Student: A phenylalanine flanked by glycines marks this site on casein kinase I from Paramecium.

The target sequence is: MQMKLIKQQSASALKPREKKTTQALNQPVIYPVDGYKLLNELSIGGFGCVYKAIEMKTNRPVAIKYSKENMEKEYRILNQLQNCQGVPQVYNFGQLNNTYYIVMELLNEDMYTISSKQKCFSIKTTILIAIKIIQVLSQIHKNGIRHRDIKPQNLMTKYSDSTIYLIDFGISLLQNDPLPDKYVDGTILYDPRIVHRRQEYRFIDDIEMAGYCLVDLLKGQLPWYKYIEGRESRIMQMKQEFLDAKSTNQLPIYPIFQFVEQNQNNDIPDHNKLITQLREVLQKQNIIEDYIYDWSSNELIPTPQFKARTVSFQSQKSKFQPENQEQNIALEGQIQFVNDQKYKFMK

The starting minibinder is: MREQLDRDNNERYRELKGIIEVLNRQAARQGRGGGDADDAERLEIARRTFHRLQRQYRFAKDDPELQKRILEEMQEVINIVREILDSR

Here is the predicted structure of the unmutated complex.
């Protein structure tokens, strides 16, 4: 029964009868941006969608994020952070009718996609990406930015270097920004305890959120997975128990959680102290800090459509070149058809 | 009244996002082992549908009754994903 319903009615079982008001909330219309040749969809999410494109004057590959929501604040934050390593370069921002777009650096794989294609991350990889994540957070925090949405989907690789890129500043706050009135943002699985308490989000809370993300990548689960359907207060209690437990000090990234508990204030914390503590874990375990990740040597780093060719980690400069998929480029005159395909999801 | 419905909706929305994230990770772990290709397609459709509902939820922020109906649809997606995973 259930299999027949899903198979025959995959759209109708999920949309057996669309409500009038639900249909009025359309996806963004995907418009060509002057000077860019639109290629394939890279991702779709609650914000809107992201497409691969080629900048015609330079043949530089780019990502174009589209949304019906005004992304001017996200663009301003990205633009302020352009001197930070581990933040995507931003090239353009604009609006075409009721659709906003940001043109930015094309990256490679996100940690969610990588983790779905392999088992849990190794101890080495987990500590190495922890150091990179804390380095990125150090830079954005010094600029007064709190990210608020650190999760595997927002941590990305780039073949040309070993840094980990933090993306999606859509719910980020500047230092003096007021808290949002609503608690719809973020992901309950990774939210720091302060969010469950409905209190002002701090710089240290990004680090707590990163810690949960890293445990999930390392272990493939979090202690509150079983209780995710329960009350949020129970989930918050379990996060507190996790941080209080002696067993948490057995994790290879334990310095993150000790650091979080030691910095429960509104100040920008001393990220370099945490990085030093993580490097001490590497040394104690005789792990070389070479930034060769689990995925670097097996070349099983999938990206949706532009990763038709395998990329070697030994020649990072040559990996900047756009993937040559002339079929996608030749479909530029059919961009409206791609937009029509996207509209089916609104039905 | 309306403020309470808005808070109740937002709490449910956060819960459903957490649930689908857990289910999606479970599906990814199981699917690597060579699951049914038809199931994999159905799971991808569900993932895209849930993202569409998330966009609609955020766009309906001034209409708590519409948001409540969107949450019901999000729950239906979760039920379908759970049924697919349980049948493996």
């Amino acid at each position: 029964m259930q299999m027949k319903l899903i198979k025959q009615q995959s759209a109708s079982a999920l949309k057996p009868r669309e409500k009038k008001t639900t249909q009025a909330l359309n996806q963004p219309v995907i418009y060509p941006v002057d000077g860019y040749k639109l290629l394939n969809e890279l991702s779709i999410g609650g914000f809107g969608c992201v497409y691969k494109a080629i900048e015609m004057k330079t043949n530089r590959p780019v990502a174009i994020k589209y949304s019906k929501e005004n992304m001017e604040k996200e663009y301003r934050i990205l633009n302020q952070l352009q001197n930070c390593q581990g933040v995507p370069q931003v090239y353009n921002f604009g609006q075409l009718n009721n659709t906003y777009y940001i043109v930015m650096e094309l990256l490679n794989e996100d940690m969610y996609t990588i983790s779905s294609k392999q088992k849990c991350f190794s101890i080495k990889t987990t500590i190495l990406i922890a150091i990179k994540i804390i380095q990125v957070l150090s830079q954005i925090h010094k600029n007064g930015i709190r990210h608020r949405d650190i999760k595997p989907q927002n941590l990305m690789t780039k073949y040309s270097d070993s840094t980990i890129y933090l993306i999606d500043f859509g719910i980020s706050l500047l230092q003096n920004d007021p808290l949002p009135d609503k608690y719809v943002d973020g992901t309950i699985l990774y939210d720091p305890r302060i969010v469950h308490r409905r209190q002002e989000y701090r710089f240290i809370d990004d680090i707590e959120m990163a810690g949960y993300c890293l445990v999930d990548l390392l272990k493939g689960q979090l202690p509150w997975y079983k209780y995710i359907e329960g009350r949020e207060s129970r989930i918050m209690q379990m996060k507190q128990e996790f941080l209080d437990a002696k067993s948490t000090n057995q994790l290879p990234i334990y310095p993150i959680f000790q650091f979080v508990e030691q910095n429960q204030n509104n100040d920008i914390p001393d990220h370099n102290k945490l990085i030093t503590q993580l490097r001490e874990v590497l040394q104690k375990q005789n792990i070389i800090e070479d930034y060769i990740y689990d995925w670097s040597s097996n070349e099983l780093i999938p990206t949706p459509q532009f990763k038709a060719r395998t990329v070697s980690f030994q020649s990072q400069k040559s990996k900047f070149q756009p993937e040559n998929q002339e079929q996608n480029i030749a479909l530029e005159g059919q961009i409206q058809f791609v937009n029509d395909q996207k509209y089916k999801f609104m039905k | 009244m309306r403020e309470q419905l808005d808070r109740d909706n937002n709490e449910r929305y956060r819960e459903l996002k957490g649930i689908i994230e857990v289910l999606n990770r479970q599906a990814a772990r199981q699917g690597r082992g060579g699951g049914d290709a038809d199931d994999a397609e159905r799971l991808e459709i569900a993932r895209r549908t849930f993202h569409r509902l998330q966009r609609q939820y955020r766009f309906a922020k001034d209409d708590p009754e519409l948001q409540k109906r969107i949450l019901e649809e999000m729950q239906e997606v979760i039920n379908i994903v759970r049924e697919i995973l349980d049948s493996r």

Tutor: That is the target's Phe47. Every structure and binding effect we discuss is computed, not measured. Each design is built on and compared with the best so far, the reference.

Student: The binder's Arg32 contacts target residues Ser116 to Gln118, Arg58 pairs with target Glu69, and Ile80 rests on target Leu14. Is it true that R32Q/R58I/I80W binds more poorly?

Tutor: Yes, far more poorly by prediction. No reliable pose emerges, so no single mutation can be blamed.

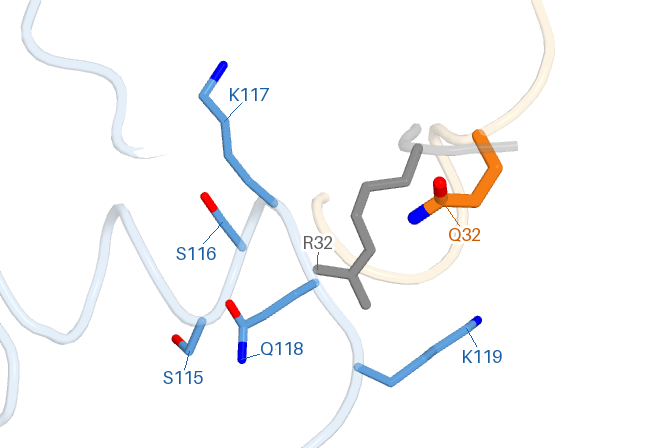
R32Q, overlaid on the earlier pose near target Ser116 and Gln118, with the old side chain gray, the new orange and target residues blue. Dashes in these pictures mark polar contacts in a single prediction; the text goes by what most predictions agree on, which may be fewer bonds.

Student: Binder Ile19 touches target Ile228 and Glu229, while Arg55 lies along target Ile44 to Gly46. Might I19V/R55Y bind more poorly?

Tutor: No, it is predicted to bind better and becomes the reference. Val19 keeps both partners. Tyr55 reaches target Gln27, Pro28, Phe47 and Gly48, and hydrogen-bonds to Lys68's backbone. A flat ring may suit these loops, though neither mutation is isolated.

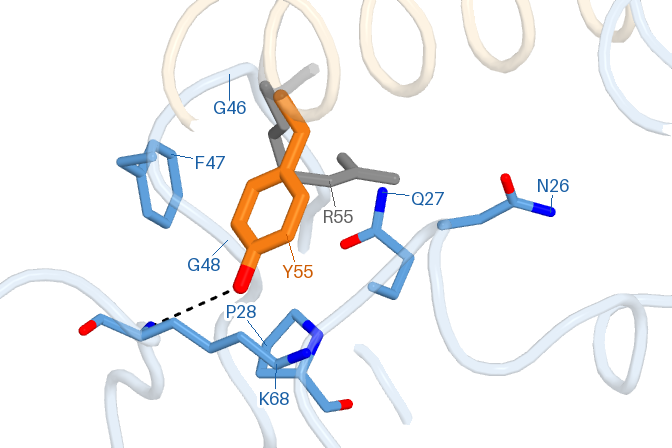
R55Y beside target Pro28, Phe47 and Lys68.

Student: Binder Asn10 grazes target Lys182 and Val184, His51 sits against target Ile44 and Gly45, and Ile78 has no lasting contact. Does N10D/H51Y/I78L improve affinity?

Tutor: No, predicted affinity drops. Asp10 stays peripheral, Leu78 gains no partner, and Tyr51 loses Ile44, but the cause is unresolved.

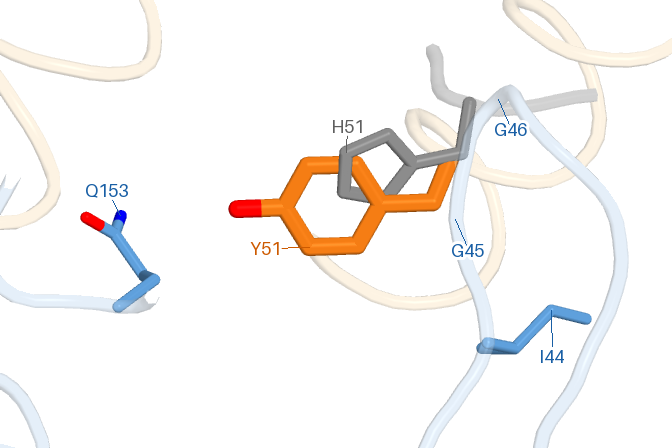
H51Y beside target Ile44 and Gly45.

Student: Binder Lys17 hydrogen-bonds to target Gly186's backbone. Would binding be better or worse after K17R/H51Y/Y55R, which also alters the loop contacts at 51 and 55?

Tutor: Neither; similar binding is expected. Arg55 gives up the tyrosine's broad contacts, while binder Arg17 and Arg14 gain salt bridges to target Asp185, perhaps compensating.

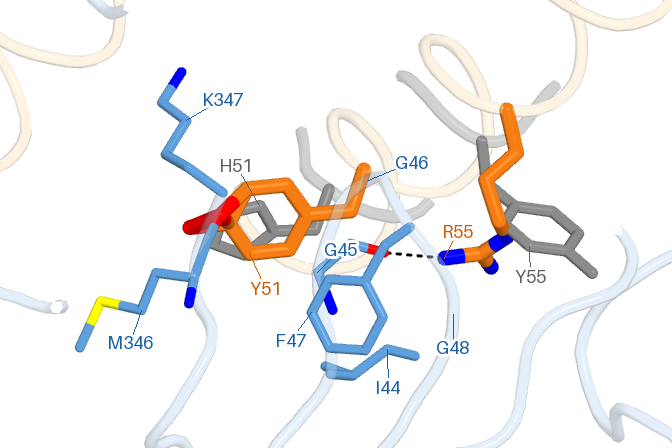
Y55R and H51Y near target Ile44, Gly45 and Met346.

Student: Binder Val22 nestles among target Leu189, Tyr225 and Ile228. Is V22Y worth pursuing?

Tutor: No, modelled binding is worse. Tyr22 loses Leu189 and the binder shifts, suggesting the ring is too large for this hydrophobic patch.

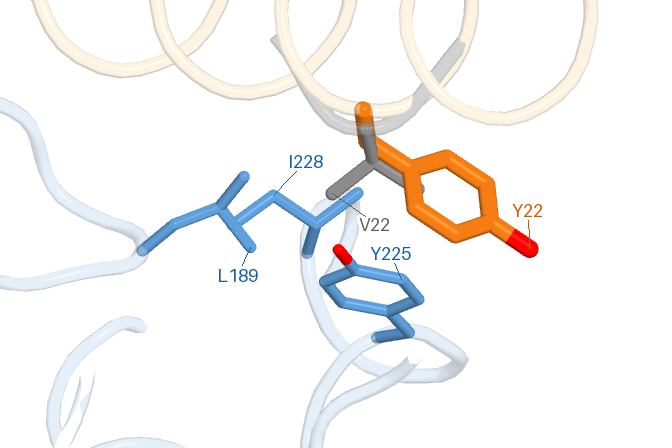
V22Y among target Leu189, Tyr225 and Ile228.

Student: Binder Arg25 pairs with target Asp216 and contacts Tyr112, Ser115 and Tyr225. Binder Phe59 touches target Lys68 and Glu69, and Lys17 holds target Gly186. Does K17R/R25Q/F59L attach better?

Tutor: Yes, it is predicted to, and becomes the reference. Gln25 keeps Tyr112 and hydrogen-bonds to target Tyr190, Leu59 keeps Lys68, and Arg17 adds target Val184's backbone. Glutamine might ease charge crowding beside binder Arg29, but the credit cannot be divided.

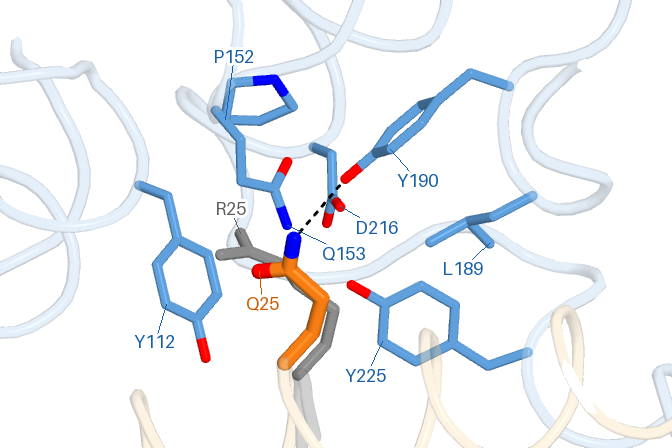
R25Q near target Tyr112, Tyr190 and Asp216.

Student: With binder Leu59 against target Lys68, is it true that L59I weakens binding?

Tutor: Yes, that is the prediction. Ile59 only brushes target Glu69; branching nearer the backbone probably changes its reach.

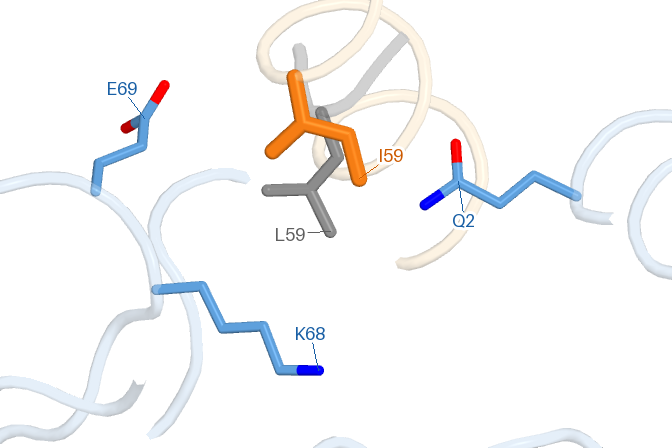
L59I near target Lys68 and Glu69.

Student: Binder Tyr13 has no regular partner, while Val77 meets target Ala11 and Leu14. Might Y13Q/V77M bind more poorly?

Tutor: Yes, much poorer binding is expected. Without a dependable pose, contacts cannot explain why.

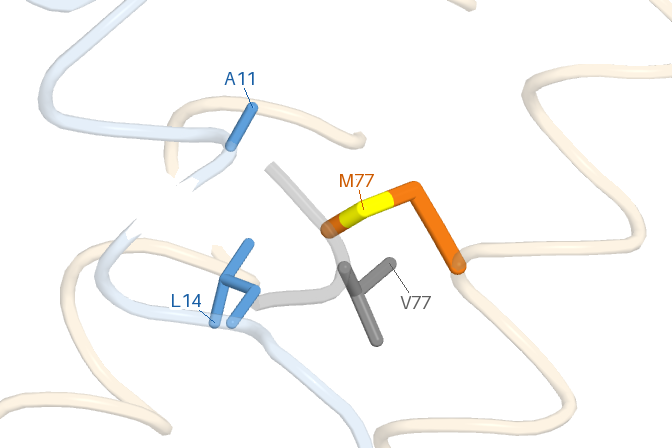
V77M near target Ala11 and Leu14.

Student: Binder Thr49 lightly touches target Ser10 and Leu14. Does T49I improve affinity?

Tutor: No, computed affinity falls sharply. Ile49 settles against Leu14, but binder Tyr55 loses target Pro28. That shift may contribute, though it hardly explains so large a drop.

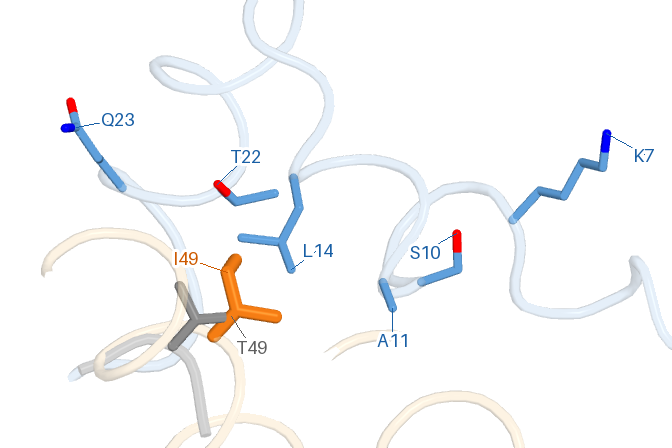
T49I near target Ser10 and Leu14.

Student: Binder Arg29 forms a salt bridge with target Asp216 and hydrogen bonds with Tyr225 and Gly220's backbone. Better or worse after R29D?

Tutor: Far worse, by prediction. Asp29 keeps none of these; it is short, and Asp216 probably repels it.

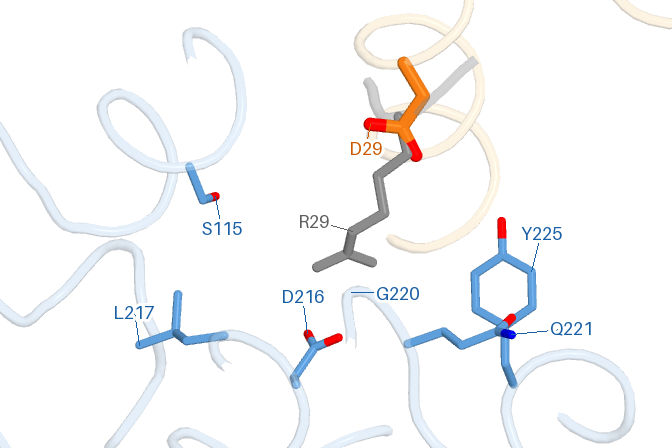
R29D near target Asp216, Gly220 and Tyr225.

Student: Is R29W, replacing that same arginine, worth pursuing?

Tutor: Not for predicted binding, which is about unchanged, so arginine stays. Trp29 lies against target Lys119, Cys120 and Gly220. Broad packing apparently can substitute for the salt bridge.

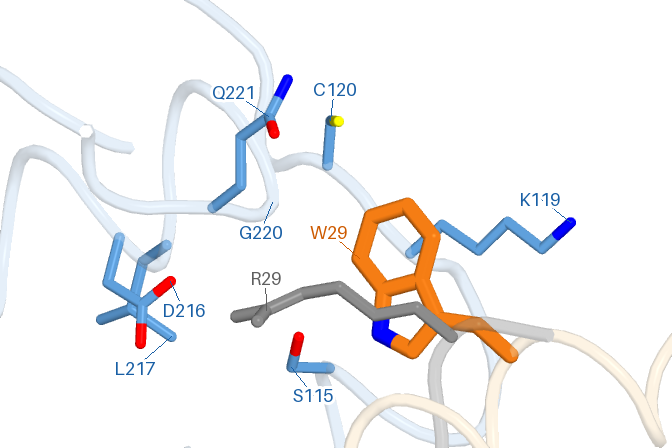
R29W near target Lys119, Cys120 and Gly220.

Student: Binder Arg42 leans on target Pro16. Does R42M attach better?

Tutor: No, about as before in the model, so it is not kept. Met42 meets target Lys7 and Ala11 instead, seemingly an even trade.

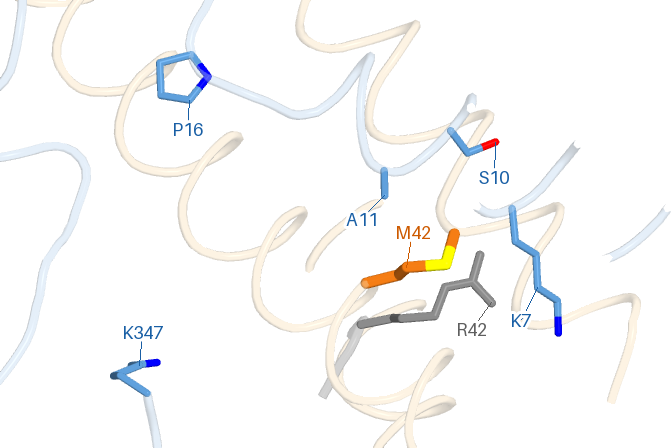
R42M near target Lys7, Ala11 and Pro16.

Student: Binder Gly18 just skims target Ile188 and Ile228. Is it true that G18V binds more poorly?

Tutor: Yes, predicted binding is weaker. Val18 contacts target Ile188, Gly230 and Ile235, but binder Arg14 loses its salt bridge to target Asp191 and hydrogen bond to His196. The added bulk probably displaces the first helix.

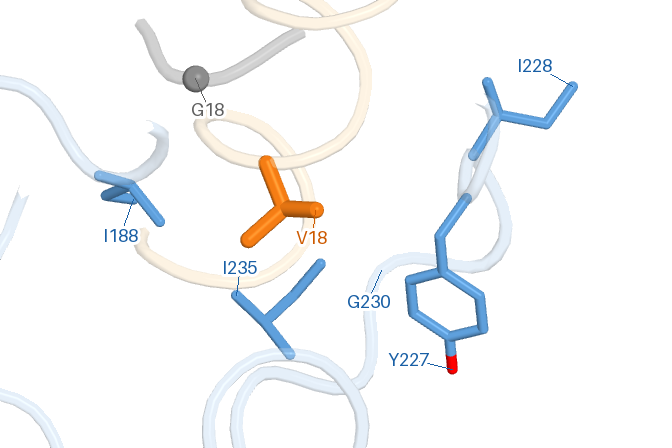
G18V near target Ile188, Gly230 and Ile235.

Student: Binder Arg17 hydrogen-bonds to the backbones of target Val184 and Gly186. Might R17K bind more poorly?

Tutor: No, better binding is expected, and this becomes the reference. Lys17 keeps only Gly186, so the contacts don't explain the gain. It does suggest that the earlier triple mutation benefited from R25Q, F59L or both.

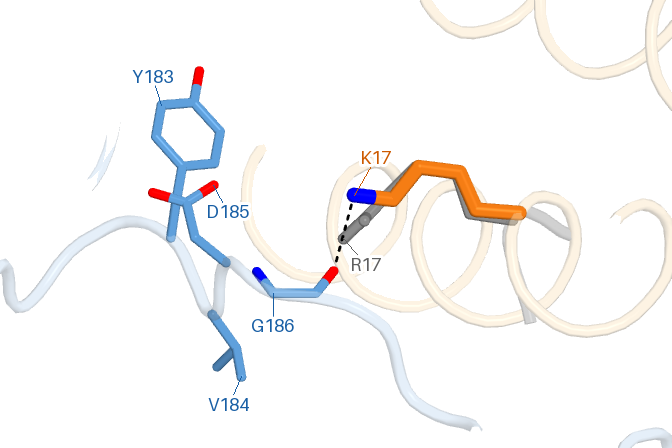
R17K near target Val184 and Gly186.

Student: Binder His51 touches target Ile44 and Gly45, and Arg52 touches target Asn26. Does H51Y/R52A improve affinity?

Tutor: No, predicted affinity is steady, and the reference stands. Tyr51 keeps both partners and Ala52 meets target Leu25, plausibly a comparable fit.

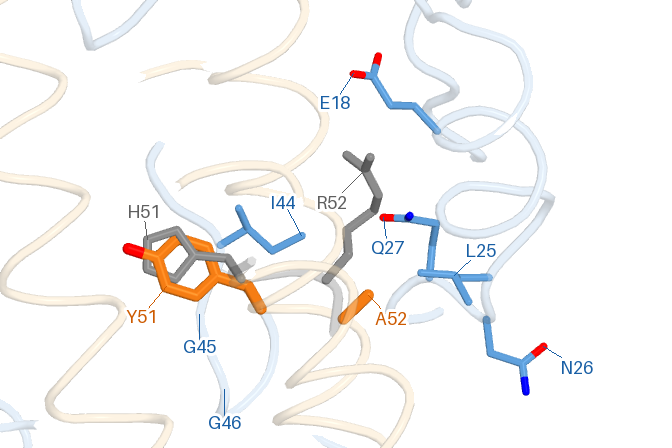
H51Y/R52A near target Leu25, Asn26, Ile44 and Gly45.

Student: Binder Asp38 makes no lasting target contact. Better or worse after D38E?

Tutor: Neither, by prediction, so aspartate stays. Glu38 also lacks a partner and carries the same charge, which probably explains it.

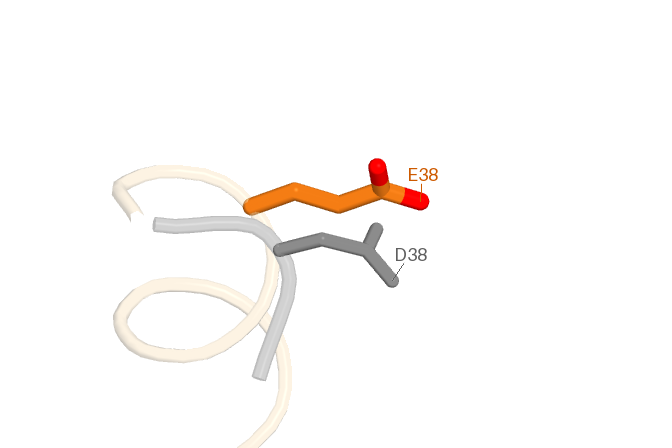
D38E, with no target residue close enough to draw.

Student: Which design is best overall?

Tutor: The one carrying I19V/R25Q/R55Y/F59L, with position 17 back to lysine. It is predicted to bind far better than the start, with a confidently modelled interface.

Its sequence is: MREQLDRDNNERYRELKGVIEVLNQQAARQGRGGGDADDAERLEIARRTFHRLQYQYRLAKDDPELQKRILEEMQEVINIVREILDSR

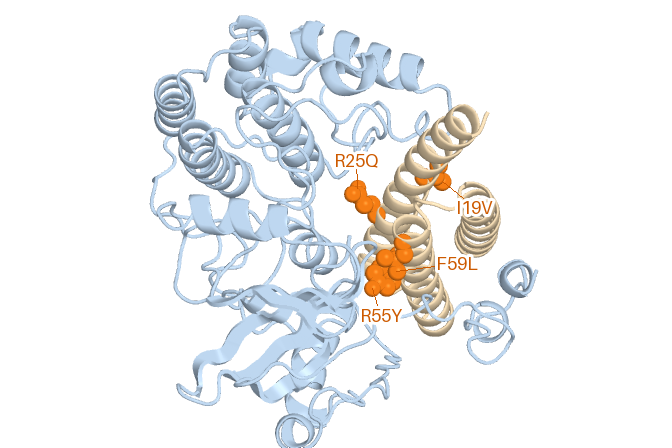
The final complex, with the target pale blue, the binder pale orange and side chains differing from the start as orange spheres.

Student: What does this target want from a binder?

Tutor: On the binder's first helix, the predictions favor compact hydrophobic side chains, Val19 and Val22, around target Ile228, with glycine at 18. Polar contacts flank them: Arg14 pairs with target Asp191 and Glu232, Lys17 holds target Gly186, and Gln25 hydrogen-bonds to target Tyr190 and Tyr225. Position 29 takes arginine for target Asp216, or tryptophan for packing nearby.

On the second helix, they favor Tyr55 against the target's Phe47 loop, though arginine does comparably alongside other mutations, and Leu59 against target Lys68. Binder Arg48 and Arg58 pair with target Glu41 and Glu69.

They disfavor extra bulk at binder positions 18 and 22, aspartate at 29, and isoleucine at 49 or 59. A new hydrophobic contact can cost more than it gains if the binder shifts away from existing partners.